Review of a minibinder against a Capnocytophaga gliding motility protein

The surface covered by the binder was a patch of strands rich in aromatic side chains, bordered by a loop carrying lysines and an aspartate. It belongs to a gliding motility protein from Capnocytophaga sp. oral taxon 878, and the sequence used may represent a single domain.

Target sequence: MNIPIEIPILNNDTTYNSTPTITIFPLKGIAVLNENNTIYYQPNNNFIGFDSFVYNLCSDNFPEHCSSATVTIKVTHKVEVFNGISANNDNKNDYFHILGIEKYPNNKVLIFSKDAKKVFECFNYNNETNVFEGKYKKTLKSLPSNTYFYFIEYKDENQQTQNLKGWFYLKN

Starting binder, 79 residues: DLIEELREKYRAYEEAEGEDYGEPGEVLWDALSDPSSPSRRDIDFDDPEYLEDLRDFYEVFLGDVGITYEEFKEARKAL

In silico complex, binder last:
């Protein structure tokens, strides 16, 4: 779930008593005008990329006097994952590395095989202790070289749940 | 067949959402339809631990797609 943001309507315009109106709505999220003349933006679930919307400020006293502003929003995940693990190893990509996860210690990591078996589950993943190194959870037997699916769920700085899903190839 | 039907439902979901899960979607369906999966013959579909894993997998990857858990479970058993 992507983080909603509140965008102040910043005035290069010197308009006081202007009523903002959203005239072009975002395609990949929701934009809503708040009563305090800020615009609340929330991206669609799992969206990554650029979104935009346009609002007008028209003078309450002179309604023909309007200006418009384009807001561009870059939506990214707060963490990143590489799509390969080489557990045989050479000190490169020898464990499931989640870039930036250290900033979000309240997290859960699940890894599944192609057969939907859960081969790894870890809470509070930190890239140091209890990391996935290509071994089946409690037995620590090496997993076959193959594609595996991951799910990462974490609480961000606003205590909102975010997630990331994908796959990686394990070479053992 | 059921696998192809589920594949089409997943493709429709991706198109409707405008999201690009890209490789997870394609890799998922290739994996589900691959009869040579190395661990497949070891699967016990009566094992409660496996069924819990299967449900977790479903909820994470397929729960919003319009595919039911029973459809997914039956597709897995048919392979």
């Amino acid at each position: 779930m992507n983080i909603p943001i509140e965008i102040p309507i910043l005035n290069n315009d010197t308009t006081y008593n202007s009523t903002p109106t959203i005239t072009i709505f975002p395609l990949k999220g929701i934009a809503v005008l708040n009563e305090n003349n800020t615009i609340y933006y929330q991206p669609n679930n799992n969206f990554i990329g650029f979104d935009s919307f346009v609002y007008n400020l028209c003078s309450d006293n002179f309604p023909e006097h309007c200006s418009s502003a384009t807001v561009t929003i870059k939506v990214t995940h707060k963490v990143e994952v590489f799509n390969g693990i080489s557990a045989n190893n050479d000190n490169k990509n020898d464990y499931f590395h989640i870039l930036g996860i250290e900033k979000y210690p309240n997290n859960k990591v699940l890894i599944f095989s192609k057969d939907a078996k859960k081969v790894f589950e870890c809470f509070n993943y930190n890239n140091e202790t209890n990391v996935f190194e290509g071994k089946y959870k409690k037995t620590l037997k090496s997993l076959p070289s193959n594609t595996y699916f991951y799910f990462i769920e974490y609480k961000d700085e606003n205590q909102q749940t975010q997630n990331l899903k994908g796959w990686f190839y394990l070479k053992n | 067949d059921l696998i192809e039907e589920l594949r089409e439902k997943y493709r429709a979901y991706e198109e409707a959402e405008g999201e690009d899960y890209g490789e997870p979607g394609e890799v998922l369906w290739d994996a589900l339809s691959d009869p040579s999966s190395p661990s497949r013959r070891d699967i016990d579909f009566d094992d409660p631990e496996y069924l819990e894993d299967l449900r977790d997998f479903y909820e994470v990857f397929l729960g919003d797609v319009g595919i039911t858990y029973e459809e997914f479970k039956e597709a897995r058993k048919a392979l």

All structures and outcomes described here were computed, and none has been tested by experiment.

In the starting design, the binder's second helix laid Glu23, Pro24, Val27, Leu28 and Ala31 over the area around target Phe149 and Trp167. Its fourth helix set Phe57, Val60 and Phe61 among target Phe112, Phe149 and Phe151, while Tyr50, Asp53 and Asp56 met the target loop between Asp115 and Lys118. Binder Ser37, Ser39, Ile43 and Arg76 gathered around target Asp115. Each trial was made from, and compared with, the best design up to that point, called the working design.

Trial 1 changed arginine 76 to histidine, and the prediction flagged little or no effect on affinity. In the fifth helix, the arginine had formed a salt bridge with target Asp115. Histidine instead rested against that residue and hydrogen-bonded to its backbone, apparently an even exchange. The starting design remained the working design.

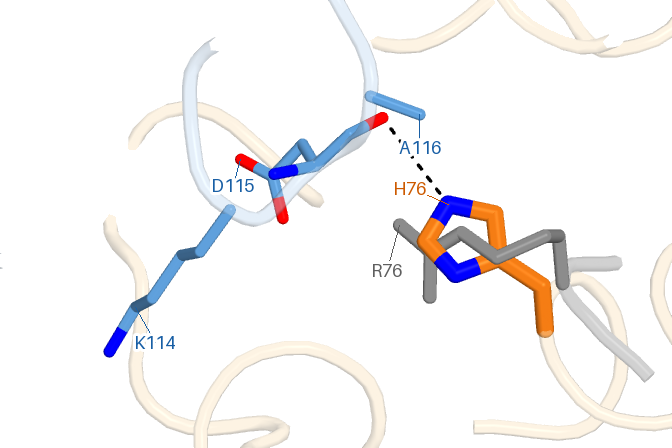
Arginine 76 to histidine beside target Lys114, Asp115 and Ala116, with the old side chain gray, the new one orange and target residues blue. Here and below, any dashes link polar atoms that lie close in one sampled model; the discussion ignores those that don't recur across predictions.

Trial 2 changed proline 35 to arginine, giving a mutant predicted to bind more avidly than the working design. Neither side chain at this loop position kept steady contact with the target. Elsewhere, binder Ser37 lost its hydrogen bond to target Asp115 and binder Tyr50 came away from target Lys117, so the contacts did not explain the gain. Removing proline may have let the loop settle more comfortably. The change was carried forward.

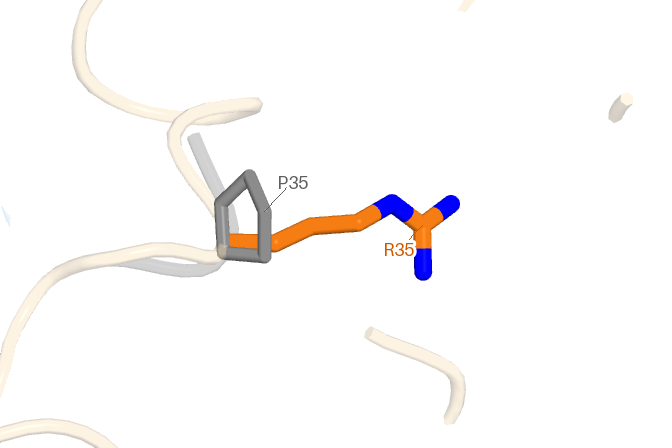
Proline 35 to arginine, with no target residue near enough to draw.

Trial 3 changed aspartate 34 to glutamate and phenylalanine 57 to glutamine, and the modelled affinity appeared far lower. Asp34, in a binder loop, had formed a salt bridge with target Lys114, while Phe57 had pressed against target Phe112 and Ala116. The variant could not be placed reliably on the target. Glutamate preserves the charge, whereas glutamine puts a polar amide in place of a hydrophobic ring, making position 57 the likelier cause, although the pair did not isolate it. Neither change was kept.

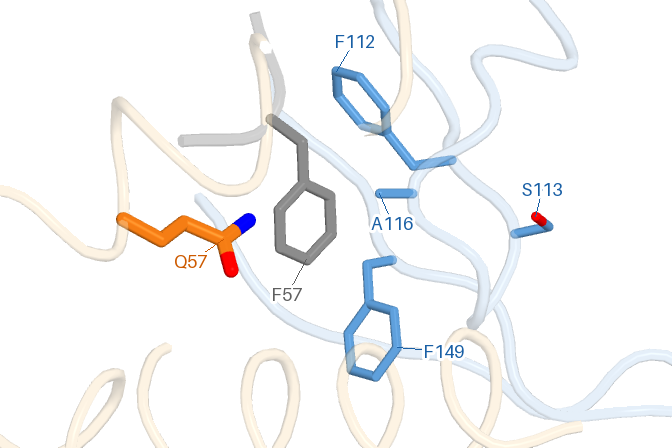
Phenylalanine 57 to glutamine, overlaid on the earlier pose with target Phe112, Ser113, Ala116 and Phe149.

Trial 4 changed arginine 76 to glutamine; predicted binding was preserved. The neutral glutamine gave up the salt bridge to target Asp115 and made no lasting contact of its own, but binder Arg40 now paired with that aspartate. This suggested that the bridge from position 76 was dispensable or easily replaced. The working design retained arginine.

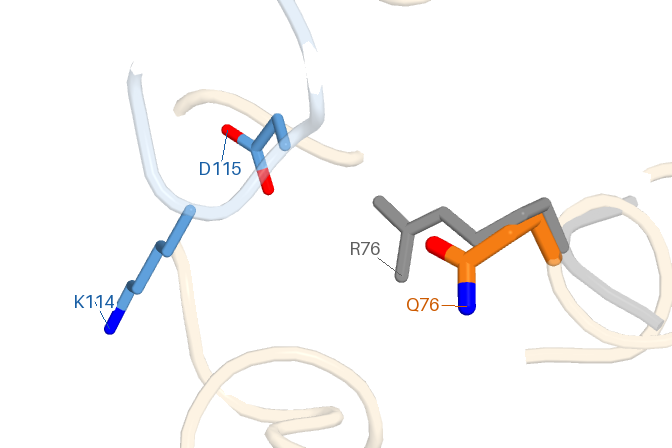
Arginine 76 to glutamine near target Lys114 and Asp115.

For trial 5, leucine 51 to methionine, binding was expected to fall. This fourth-helix position had no stable contact with the target before or after, leaving no direct explanation. The more flexible methionine may have altered packing within this version of the binder. Leucine stayed.

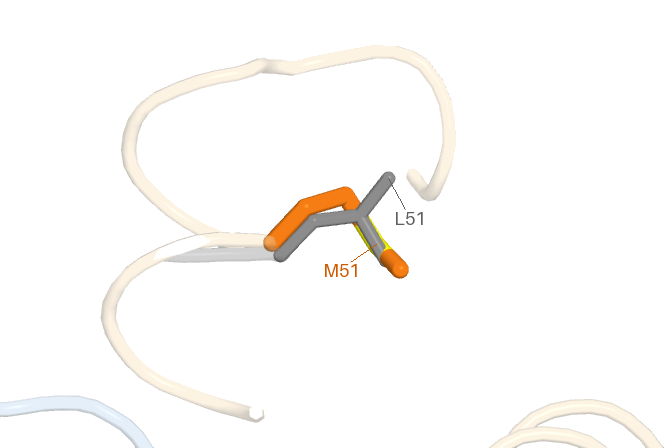
Leucine 51 to methionine, with no target residue within drawing range.

Trial 6 changed leucine 28 to valine and alanine 31 to aspartate, and the prediction flagged a large loss of affinity. Both second-helix residues had lain against target Phe149, with Ala31 also meeting target Lys114, and neither replacement held those contacts. The binder shifted: its Val27 left target Phe149 and Trp167, its Asp34 lost the bridge to target Lys114, and its Tyr10 moved in against target Lys114 and Phe149. A shorter side chain at 28, a charge beside an aromatic ring at 31, or both could have been responsible. The pair was dropped.

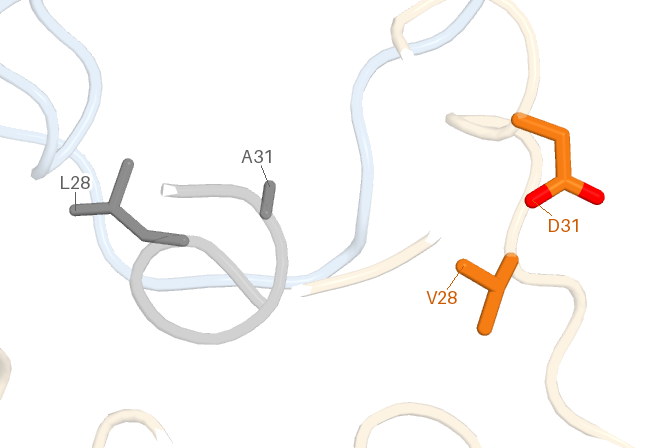
Leucine 28 to valine and alanine 31 to aspartate, with the old binder overlaid on the new pose and no target residue near enough to draw.

Trial 7 changed arginine 76 to proline, and this mutant was predicted to bind far less avidly. The salt bridge to target Asp115 disappeared, while binder Phe57 gained contact with target Phe149. Histidine and glutamine had surrendered the same bridge without penalty, so the more plausible cause was disruption of the fifth helix by proline, which cannot donate a backbone hydrogen bond. The change was not adopted.

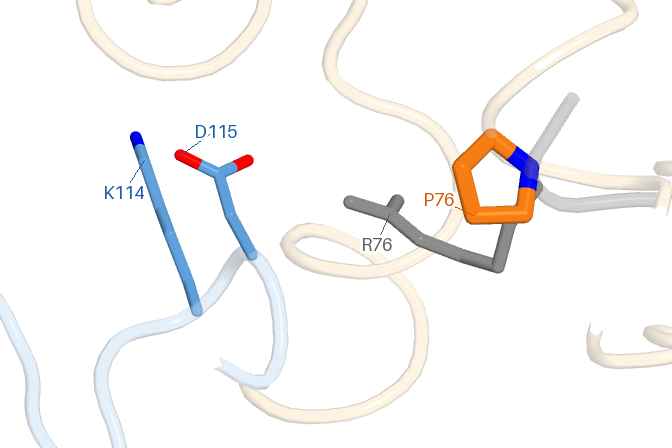
Arginine 76 to proline near target Lys114 and Asp115.

Trial 8 changed tyrosine 50 to lysine and aspartate 53 to glutamine, and the computed affinity seemed far lower than that of the working design. Tyr50 had hydrogen-bonded to the backbone of target Asp115. Asp53 had lain against target Lys117 and Lys118 and bonded to the backbone of the latter. No dependable arrangement of the complex emerged. Adding a positive charge and removing a negative one beside a lysine-rich loop was probably unfavorable, though the two effects could not be separated. Both changes were discarded.

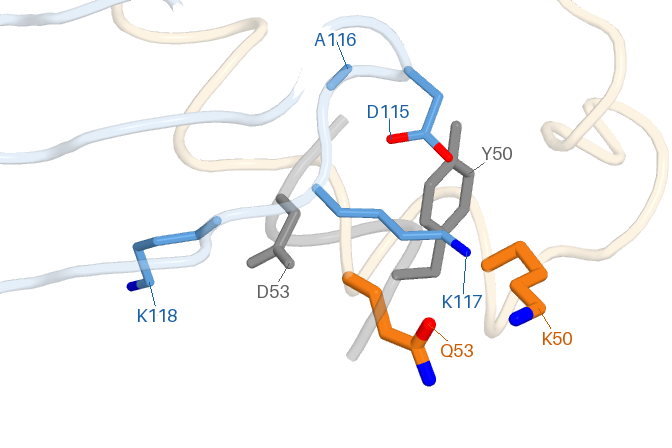
Tyrosine 50 to lysine and aspartate 53 to glutamine, with target Asp115, Ala116, Lys117 and Lys118.

Trial 9 changed phenylalanine 57 to alanine; predicted binding was greatly diminished. The ring had sat against target Phe112 and Ala116, and without it the binder's position became uncertain. Alanine's methyl group cannot fill the space of a phenyl ring, and because this change came alone, it pointed to Phe57 as a hydrophobic anchor. Phenylalanine was retained.

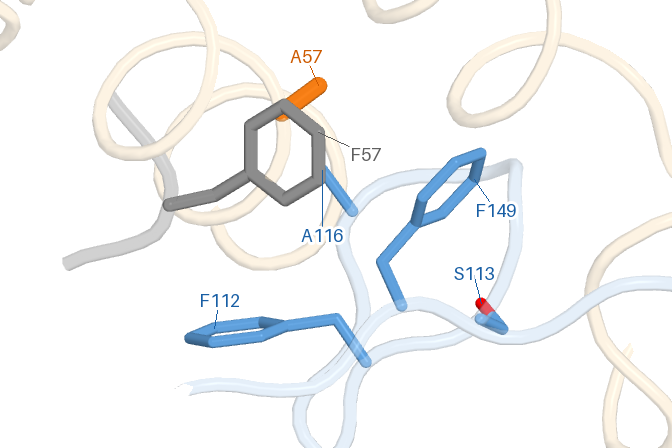
Phenylalanine 57 to alanine, overlaid on the earlier pose with target Phe112, Ser113, Ala116 and Phe149.

For trial 10, glutamate 19 to serine with aspartate 53 to leucine, binding was expected to fall sharply. Glu19 lay in a binder loop without regular target contact, whereas Asp53 had engaged target Lys117 and Lys118. The variant had no trustworthy placement. Leucine's side chain offers neither a negative charge nor a hydrogen-bond acceptor, so suspicion fell on position 53, though again it had not been changed alone. Neither change went forward.

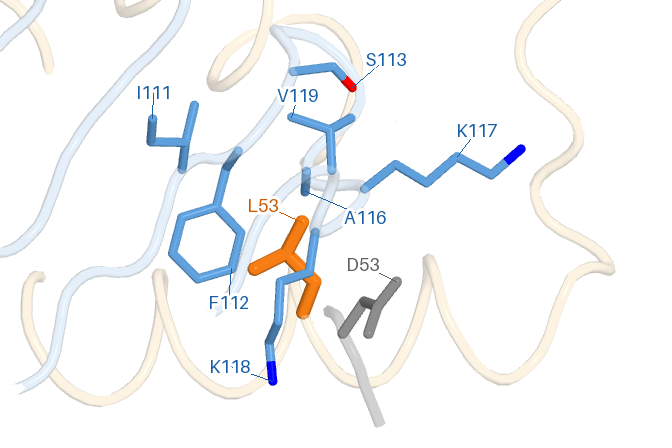
Aspartate 53 to leucine, overlaid on the earlier pose among target residues including Phe112, Ala116, Lys117 and Lys118.

Trial 11 changed glycine 18 to tryptophan and tyrosine 50 to arginine, and was flagged for a large predicted loss of affinity. Where the loop glycine had made no steady contact, tryptophan just grazed target Trp167. Arg50 kept the hydrogen bond to the backbone of target Asp115 and added one to that of Ala116, but the binder moved. Its Val27 traded target Trp167 for Lys114, its Ala31 left target Phe149, and its Asp34 salt bridge broke. New contacts from binder Tyr21 to target Trp167 and binder Phe57 to target Phe149 apparently did not compensate. Either the loss of a flexible glycine or a positive charge near the target lysines could have caused the shift, and both changes were set aside.

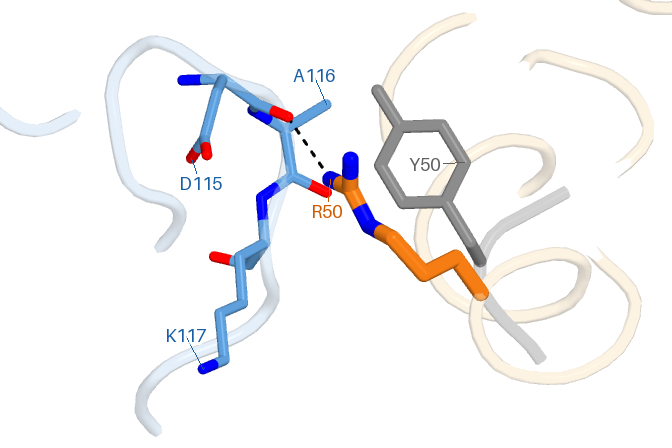
Tyrosine 50 to arginine beside target Asp115, Ala116 and Lys117.

Trial 12 changed leucine 54 to glutamine and phenylalanine 57 to tryptophan, giving a mutant expected to bind much less avidly. Position 54, in the fourth helix, still only brushed target Ala116, and tryptophan met target Phe112 and Ala116 as phenylalanine had. Binder Glu49 switched its salt bridge from target Lys138 to Lys137. Such similar contacts did not account for the loss. The larger ring may have fitted poorly, or glutamine may have weakened the hydrophobic packing beside it. The working design stood.

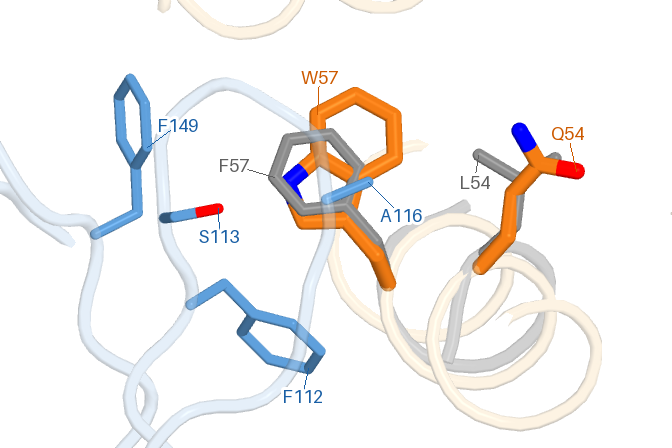
Leucine 54 to glutamine and phenylalanine 57 to tryptophan, with target Phe112, Ser113, Ala116 and Phe149.

Trial 13 changed isoleucine 3 to methionine and tyrosine 10 to phenylalanine, and the modelled affinity seemed about the same. Neither first-helix position engaged the target consistently before or after, although binder Tyr50 regained contact with target Lys117. These conservative replacements appeared to be tolerated, but they were not carried forward.

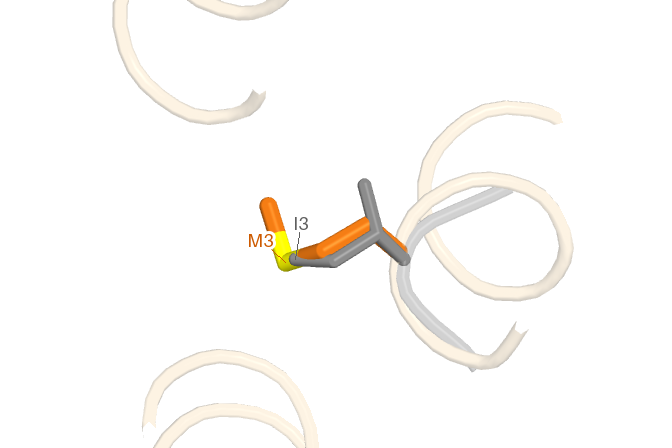
Isoleucine 3 to methionine, with no target residue close enough to show.

Trial 14 changed proline 24 to phenylalanine and proline 38 to arginine; predicted binding was enhanced. In the working design, Pro24 had only skimmed target Trp167, whereas phenylalanine reached from the second helix onto target Phe149, Lys165 and Gly166. Position 38, in the third helix, made no steady contact in either form. The fourth helix also gained contacts, with binder Tyr50, Val60 and Phe61 meeting target Lys117, Phe112 and Tyr150 respectively. Fuller coverage of the aromatic patch by the new ring was a plausible explanation, but a contribution from Arg38 could not be excluded. Both changes entered the working design.

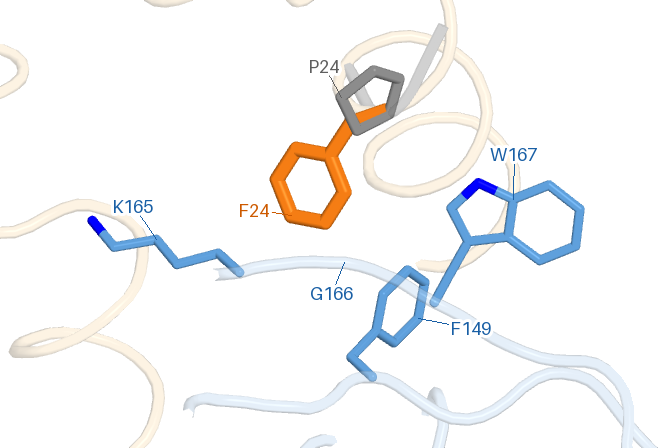
Proline 24 to phenylalanine, with target Phe149, Lys165, Gly166 and Trp167.

For trial 15, leucine 32 to arginine, binding was expected to drop steeply. The leucine, in the second helix, had made only glancing contact with target Lys114, and arginine made none that lasted. Binder Ala31 lost target Phe149, binder Asp34 lost its bridge to target Lys114, and binder Val60 lost target Phe112, although binder Phe57 and Phe61 picked up target Phe149 and Phe151 respectively. Leucine may have supported the helix in a way that a charged residue near a target lysine could not. It was retained.

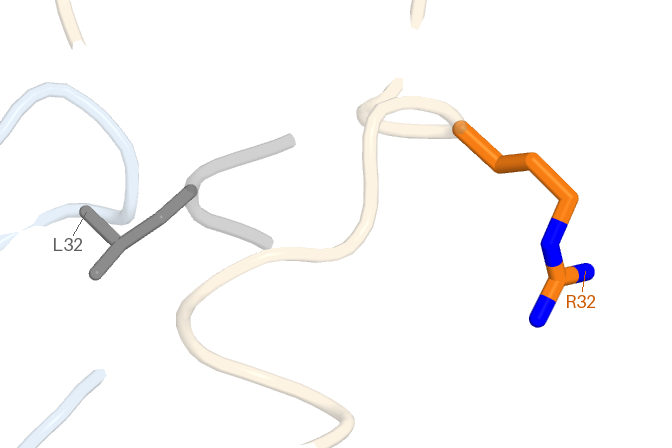
Leucine 32 to arginine, with the old binder overlaid on the new pose and no target residue within drawing range.

Trial 16 changed glutamate 15 to lysine, and the prediction flagged essentially unchanged affinity. This first-helix position had no persistent target contact with either charge, which may explain why the reversal mattered so little. Binder Ala31 gained contact with target Lys114 without evident benefit, and the change was not kept.

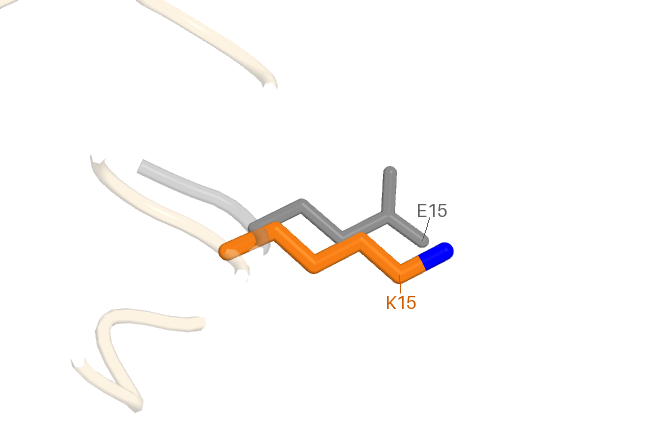
Glutamate 15 to lysine, with no target residue near enough to draw.

Trial 17 changed serine 39 to arginine, and the mutant was predicted to bind about as well as the working design. The serine, in the third helix, had hydrogen-bonded to target Asp115. Arginine found no steady partner despite its complementary charge, while binder Ala31 again met target Lys114. The serine's bond therefore appeared nonessential, but the working design was left as it was.

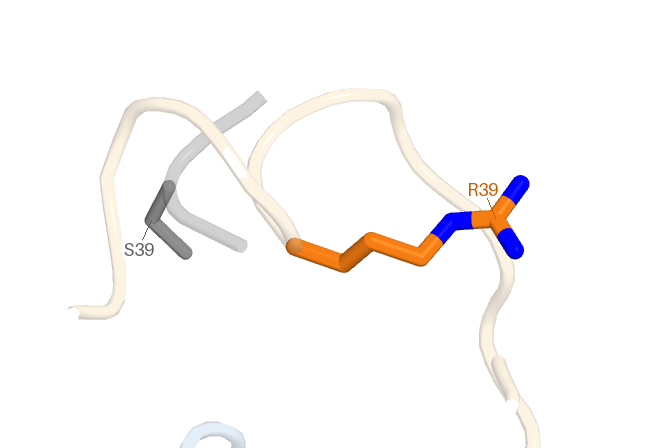
Serine 39 to arginine, with the old binder overlaid on the new pose and no target residue close enough to show.

Trial 18 changed glutamate 15 to lysine and leucine 51 to methionine, and the computed affinity appeared about the same. Neither position held the target before or after, and binder Ala31 once more gained target Lys114. Methionine 51 had been unfavorable in trial 5, so its effect seemed to depend on context, either Lys15 or the changes adopted in trial 14. The contacts did not show which. The pair was not adopted.

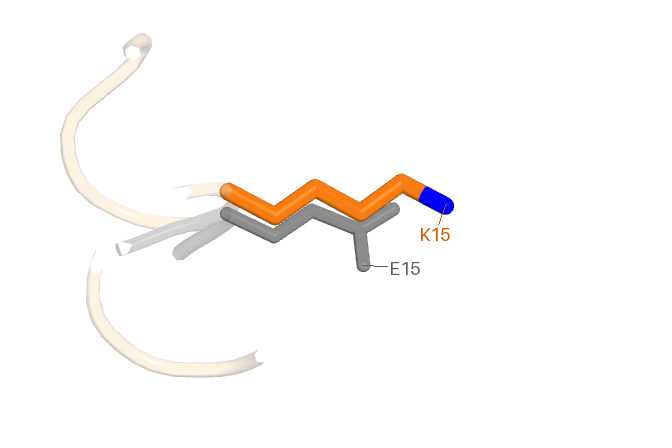
Glutamate 15 to lysine in the paired variant, with no target residue within drawing range.

The best design overall came from trial 14 and carried proline 24 to phenylalanine, proline 35 to arginine and proline 38 to arginine. It was predicted to bind far better than the starting design, and its interface was modelled with confidence.

Final sequence: DLIEELREKYRAYEEAEGEDYGEFGEVLWDALSDRSSRSRRDIDFDDPEYLEDLRDFYEVFLGDVGITYEEFKEARKAL

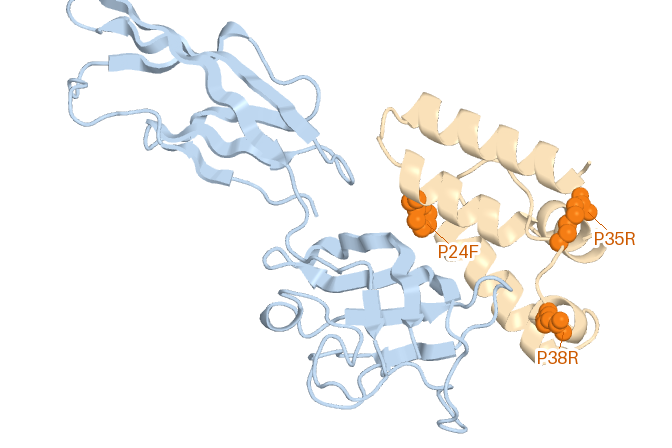
The whole final complex, with the target pale blue, the binder pale orange and the side chains that differ from the start as orange spheres.

The predictions favored a binder that covered target Phe112, Phe149, Phe151 and Trp167 with hydrophobic side chains: Phe24, Val27, Leu28 and a small Ala31 from the second helix, and Phe57, Val60 and Phe61 from the fourth. Single changes supported keeping the ring at 57 and the leucine at 32, despite the latter's marginal contact. Along the target's charged loop, the favored design placed acidic Asp34 by target Lys114, acidic Asp53 and Asp56 by target Lys118, and uncharged Tyr50 against the backbone of target Asp115. The evidence for binder positions 24, 28, 31, 34, 50 and 53 came from paired changes, and positions 27, 56, 60 and 61 were never varied.

The predictions also favored arginine over proline at binder position 35, and Arg38 together with Phe24, while the bonds from binder Ser39 and Arg76 to target Asp115 could each be spared. They argued against a small or polar residue at 57, arginine at 32 and proline at 76. With less certainty about the individual cause, they also disfavored a positive charge at 50, loss of the aspartate at 53, valine at 28 with aspartate at 31, and glutamine at 54 with tryptophan at 57.